# Minibinder replacements against a bacterial YCII-related domain-containing protein

Target sequence: MAKTLFAVLNTRGPNWDDSKPMEEQVDWRAHADFMNGLAAEGFVLLGGPFKGTRDVLLVVRAEDRQEVEARLSPDCWVVKGLLRNLRIEPWELRLGSLDP

Starting binder: NREIAELDEKIARLQSLQEDVMKALKKDPDDPSVRRMAPRNLQYAARRIGQARRRKAAVERALQ

Folding the sequences together gives this model.
Amino acid sequence: MAKTLFAVLNTRGPNWDDSKPMEEQVDWRAHADFMNGLAAEGFVLLGGPFKGTRDVLLVVRAEDRQEVEARLSPDCWVVKGLLRNLRIEPWELRLGSLDP
Amino acid sequence: NREIAELDEKIARLQSLQEDVMKALKKDPDDPSVRRMAPRNLQYAARRIGQARRRKAAVERALQ
């Protein structure tokens, strides 16, 4: 089955500590290492927060939604309720390029 | 062969998922969310690895 692009929208979960910046949240390094690993494997192609908000966009490459859910679920921030998934949608790149 | 290379990449991605699940279990073994997530993902990965290996074997036979 061919791989396609998915847009993943995550937001801060109920256990996010609003008194601390992102880098001071529990298990920040483990979360960062996990995400960097997914990026190094070519699963996460783009990622970043919407500035000034609680939301994060990822663009990922996978065969289907089930693969996206499975690959993201071991993230310690997801497990611990610091992140919550709002949407996973197949996404069509019409303008721009992900391949320099 | 492109199809074999793609199946090998898929198997590697599924094995990386297994490694990520094992890391989560090692880090927080008693966490209820980890205990719920781990068997689901390990079963999923095992199924898809098995499917990919069977398909790879079939492609290899067809190239003889």

Nothing here is measured: all structures and effects on binding are computed predictions.

## The middle of the two helices

Round 1. In your opinion, does R13M+Y44V push the binder's affinity up or down?

Result: Far down, by prediction, with no reliable binding pose. The starting binder's Arg13, in helix 1, forms salt bridges with the target's Glu63 and Glu67, while its Tyr44, in helix 2, rests on the target's Gln66 and Ala70. Losing the charge, the broad ring or both could explain the drop.

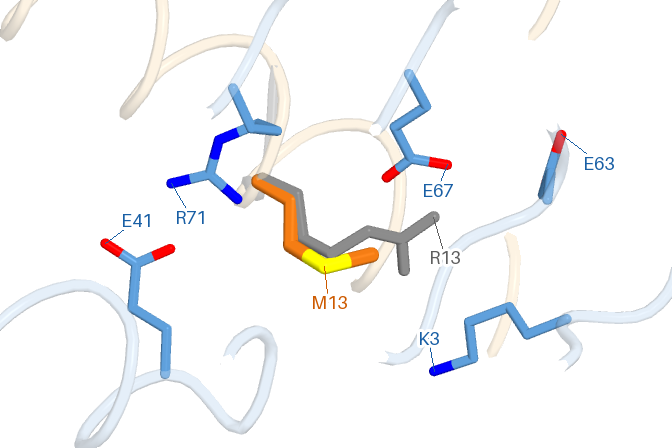
R13M laid onto the earlier pose near the target's Glu63 and Glu67, with the old side chain gray, the new one orange and target residues blue. Here and below, any dashes link polar atoms that lie close in one sampled model; the description keeps to bonds found in a majority of the models.

Round 2. Would you expect S33A+Y44F to help the binder engage the target?

Result: Yes, it should help, and both replacements carry forward. Ala33, like serine, touches the target's Val79. Phe44 keeps tyrosine's contacts and adds the target's Glu67, while the binder's Arg48 trades the target's Glu63 for Asp64 and Gln66. Shedding hydroxyls may improve the nonpolar fit, though neither replacement is tested alone.

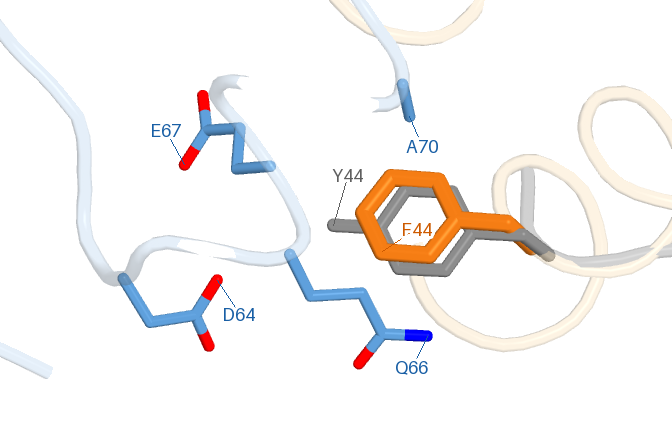
Y44F beside the target's Asp64, Gln66, Glu67 and Ala70.

Round 3. If we swap in L17Y+D28Q+M37L, does the binder hold on any differently?

Result: Yes, it is predicted to lose hold badly, with no dependable placement. Leu17 lay against the target's Ala70 and Arg71, and Met37 against its Ser73 and Pro74; the binder's loop residue Asp28 only grazed the target's Lys80. A bulky tyrosine or branched leucine may fit this central patch poorly.

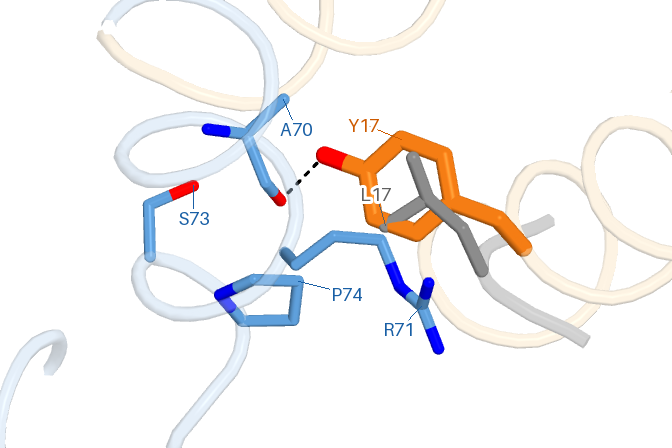
L17Y with the target's Ala70, Arg71, Ser73 and Pro74.

Round 4. What do you predict E9Y+L17F+N41M does to target engagement?

Result: Probably much weaker engagement, and the pose becomes uncertain. The binder's Glu9 only brushed the target's Lys3, but Asn41 hydrogen-bonded to the target's Ser73 and Ala70 backbone. Methionine cannot reproduce those bonds, and a ring at binder position 17 may again crowd the site.

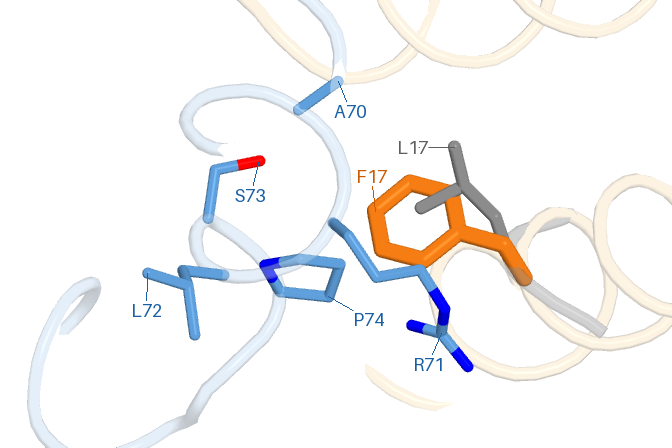
L17F laid onto the earlier pose near the target's Ala70, Arg71 and Pro74.

Round 5. How does V21F+N41Y alter the interaction between binder and target?

Result: The predicted interaction is greatly diminished, leaving no trustworthy pose. The binder's Val21 just reached the target's Pro74, and Asn41 sat against the target's Ala70 and Ser73. Two large rings may need more room than this surface offers.

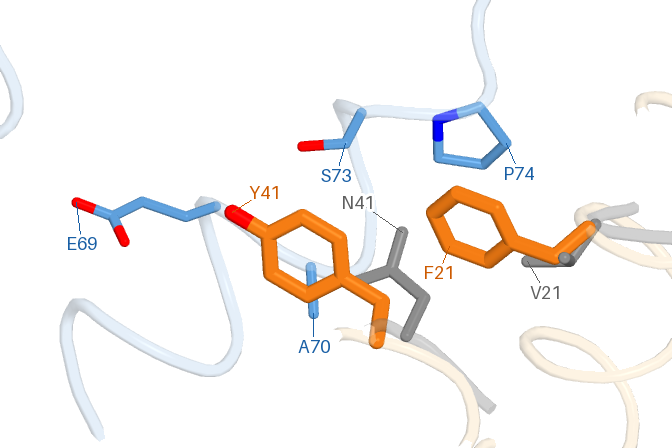
N41Y and V21F with the target's Ala70, Ser73 and Pro74.

## Helix 2 and the rim of the interface

Round 6. Is the R36E variant worse at binding than the best design so far?

Result: No, they are predicted to be comparable, and Arg36 stays. Neither side chain at this helix 2 position steadily touches the target, which probably explains why reversing the charge matters little.

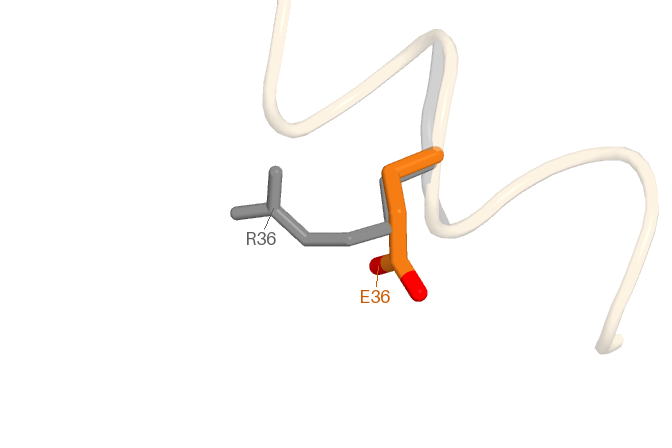
R36E, with no target residue close enough to draw.

Round 7. Which way do you think E6Y+K26R+K27R moves affinity?

Result: Up, by prediction, and all three carry forward. The binder's Glu6 had no steady contact, whereas Tyr6 lies against the target's Lys3 and hydrogen-bonds to its Glu63 and Met1 backbone. Binder position 26 stays out of contact, and Arg27 loses lysine's salt bridge with the target's Asp27. Tyrosine's reach is a plausible source of the gain, though it is not isolated.

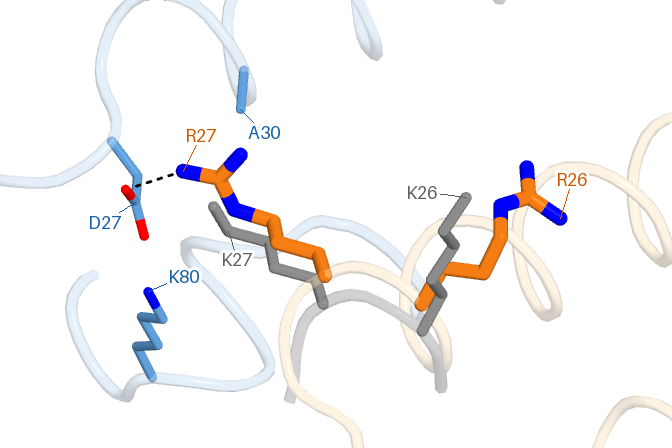
K27R and K26R with the target's Asp27, Ala30 and Lys80.

Round 8. Would you expect A33P+F44Y to improve engagement?

Result: No, it should hinder it. Pro33 still meets the target's Val79, but Tyr44 drops the contact with the target's Glu67. The binder's Arg48 returns to the target's Glu63, and its Ser16 loses a hydrogen bond to the target's Glu41. The restored hydroxyl may shift the fit, or proline may disturb helix 2.

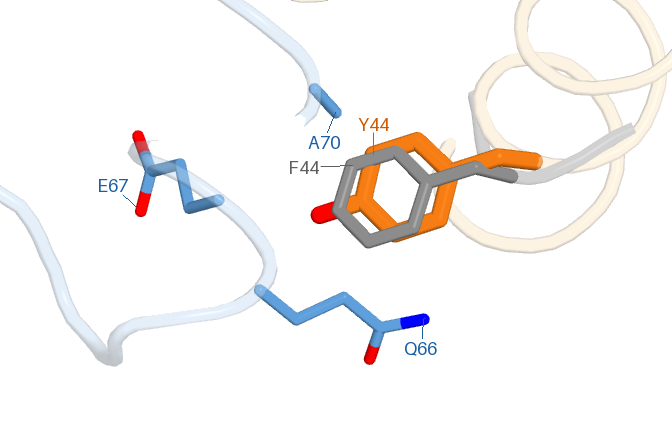
F44Y beside the target's Gln66, Glu67 and Ala70.

Round 9. With Y6E+N41D+F44Y swapped in, does the binder's hold change?

Result: Yes, its modelled hold is far weaker. Glu6 gives up tyrosine's hydrogen bonds, and Tyr44 again misses the target's Glu67. Asp41 keeps the bond to the target's Ser73 but loses that to its Ala70 backbone, plausibly because aspartate lacks asparagine's donor group. The blame cannot be divided.

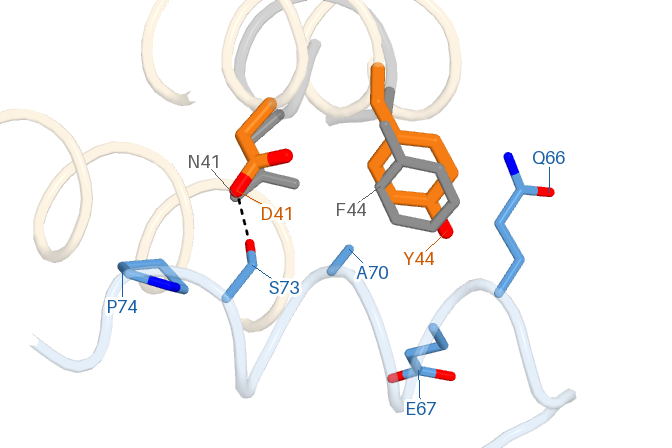
F44Y and N41D with the target's Gln66, Glu67, Ala70 and Ser73.

Round 10. What consequence do you predict for P39R?

Result: Probably stronger engagement, and Arg39 is kept. Neither residue has a steady target contact, so the effect appears indirect: removing proline may regularize helix 2. Elsewhere, the binder's Glu9 gains a salt bridge with the target's Lys3. Arg13 now touches that lysine and pairs with the target's Glu67, releasing the target's Glu41 backbone, while Ala33 leaves the target's Val79.

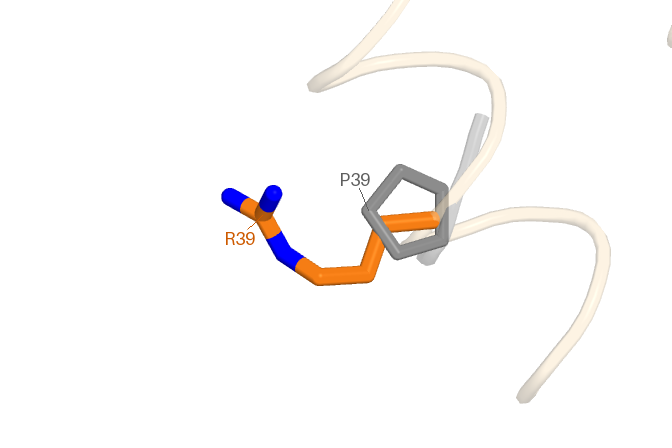
P39R, with no target residue near enough to show.

Round 11. How does A24F+N41T+R48H change the interaction?

Result: It is sharply diminished in the prediction, with no credible pose. The binder's Ala24 only skimmed the target's Pro74, and phenylalanine is much larger. Threonine may be too short to replace Asn41 at the target's Ser73, and histidine lacks the reach and steady charge Arg48 offered the target's Asp64. Any of these could be responsible.

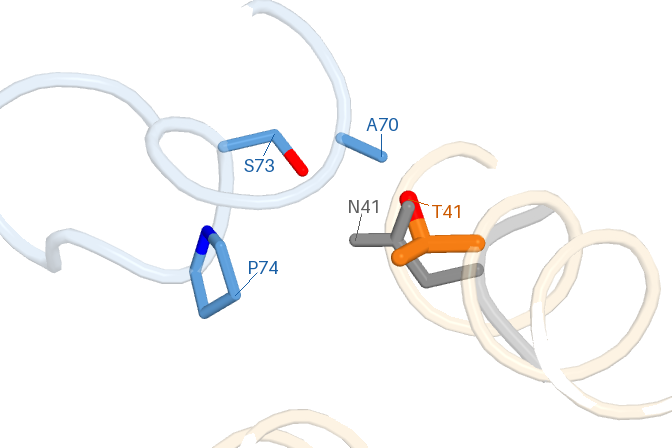
N41T laid onto the earlier pose near the target's Ala70, Ser73 and Pro74.

## Helix 1, the loop and their neighbors

Round 12. Does L17H+F44W bind worse than the best design so far?

Result: Yes, worse, as modelled. His17 retains leucine's contacts with the target's Ala70, Arg71 and Pro74 and adds a hydrogen bond to the Ala70 backbone. Trp44 touches the same residues as phenylalanine, while the binder's Asn41 slips off the target's Ala70. The contacts do not readily explain the decline.

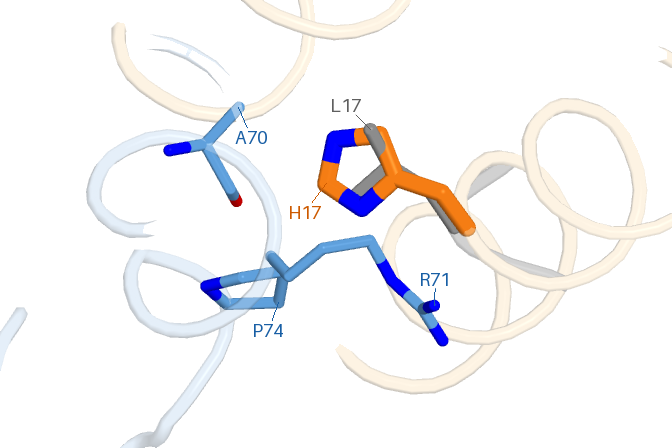
L17H with the target's Ala70, Arg71 and Pro74.

Round 13. What is your view: does R13K raise or lower affinity?

Result: Predicted affinity falls steeply. Lys13 hydrogen-bonds to the target's Glu41 backbone but loses arginine's salt bridge with the target's Glu67, and remains near the target's like-charged Lys3. Positive charge alone seems insufficient; arginine's length and broad, flat tip probably matter.

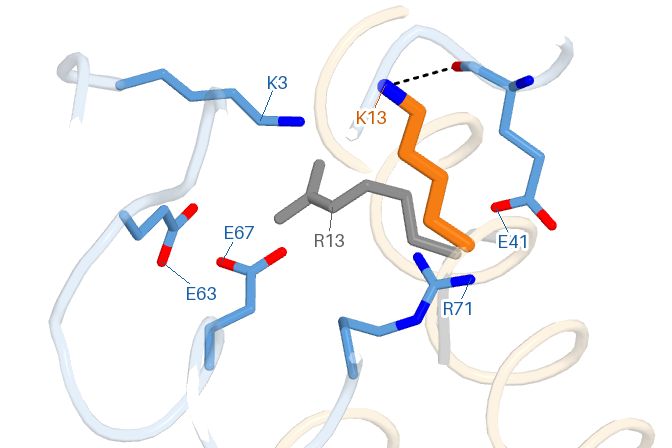
R13K among the target's Lys3, Glu41, Glu63 and Glu67.

Round 14. Would you expect Y6L+R13Y+M37V to aid engagement?

Result: No, it should hinder it severely. Leu6 loses tyrosine's contacts with the target's N-terminus and Glu63. Tyr13 offers the target's Glu67 a hydrogen bond in place of a salt bridge. The shorter Val37 keeps the target's Ser73 but no longer reaches its Pro74 or Val79. Each loss may contribute.

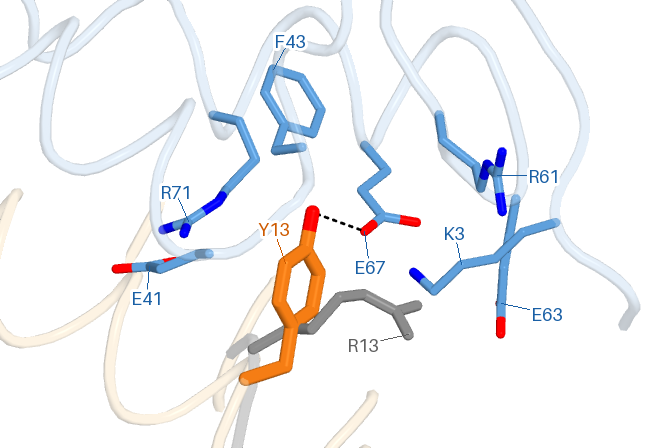
R13Y among the target's Lys3, Glu63, Glu67 and Arg71.

Round 15. If we swap in A24F alone, does the binder grip differently?

Result: Yes, the predicted grip is far weaker, and no convincing pose emerges. The binder's alanine made only glancing contact with the target's Pro74, so the gap is probably too small for a ring. This replacement could by itself account for round 11, leaving the other two there unresolved.

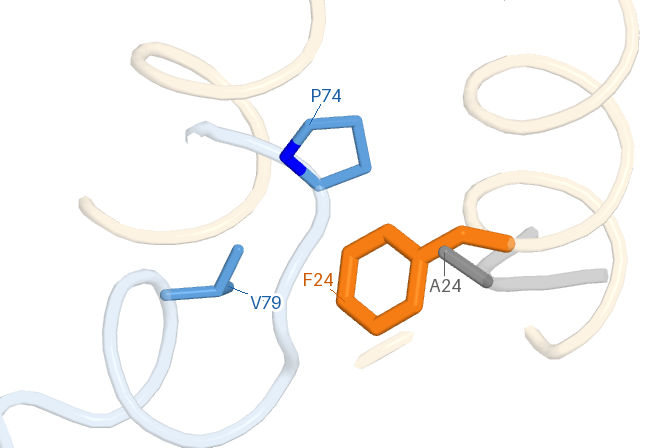
A24F near the target's Pro74 and Val79.

Round 16. What do you predict for engagement with E9K+R27Y+D28F?

Result: Probably much weaker engagement. Tyr27 settles against the target's Ala30, and Phe28 against its Cys76 and Lys80. However, the salt bridges from binder Glu9 to target Lys3 and from binder Asp28 to target Lys80 both vanish. The new ring contacts apparently do not compensate.

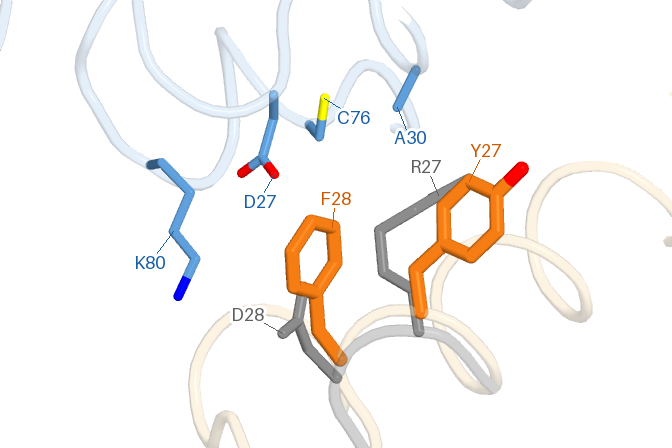
D28F and R27Y with the target's Asp27, Ala30, Cys76 and Lys80.

## The whole interface

The best design overall comes from round 10 and carries E6Y+K26R+K27R+S33A+P39R+Y44F. It is predicted to bind far better than the starting design, with a confidently modelled interface.

Final binder: NREIAYLDEKIARLQSLQEDVMKALRRDPDDPAVRRMARRNLQFAARRIGQARRRKAAVERALQ

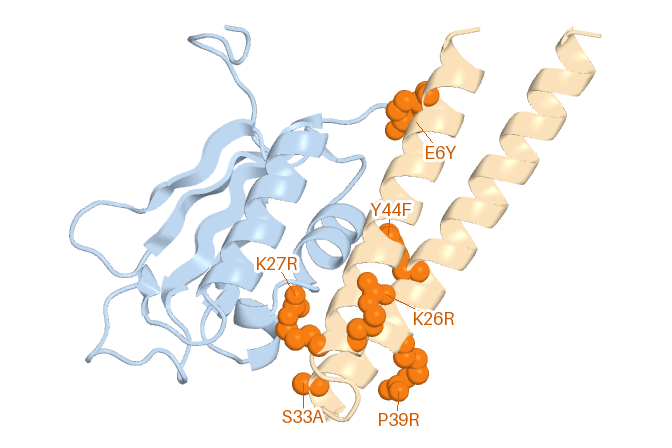
The final complex, with the target pale blue, the binder pale orange and side chains that differ from the start as orange spheres.

## What this target wants from a binder

The predictions favor compact side chains over the target's Ala70, Ser73 and Pro74: leucine at binder position 17, a small hydrogen-bonding amide at 41 and flexible methionine at 37. Beside them, the binder's Phe44 covers the target's Gln66 and Glu67, and its Tyr6 reaches the target's N-terminus. These preferences come from combined replacements, so they remain tentative.

Around this center, the models favor complementary charges. The binder's Lys10, Arg13 and Arg48 pair with the target's Glu63, Glu67 and Asp64, respectively, and its Glu9, Asp20 and Asp28 with the target's Lys3, Arg71 and Lys80.

Single replacements give the clearest guidance from the predictions: keep arginine rather than lysine at binder position 13, avoid a bulky ring at 24, and prefer arginine to proline at 39, while position 36 tolerates either charge. Less certainly, avoid rings at 17, 21 and 41, and avoid trading salt bridges for extra aromatic contact.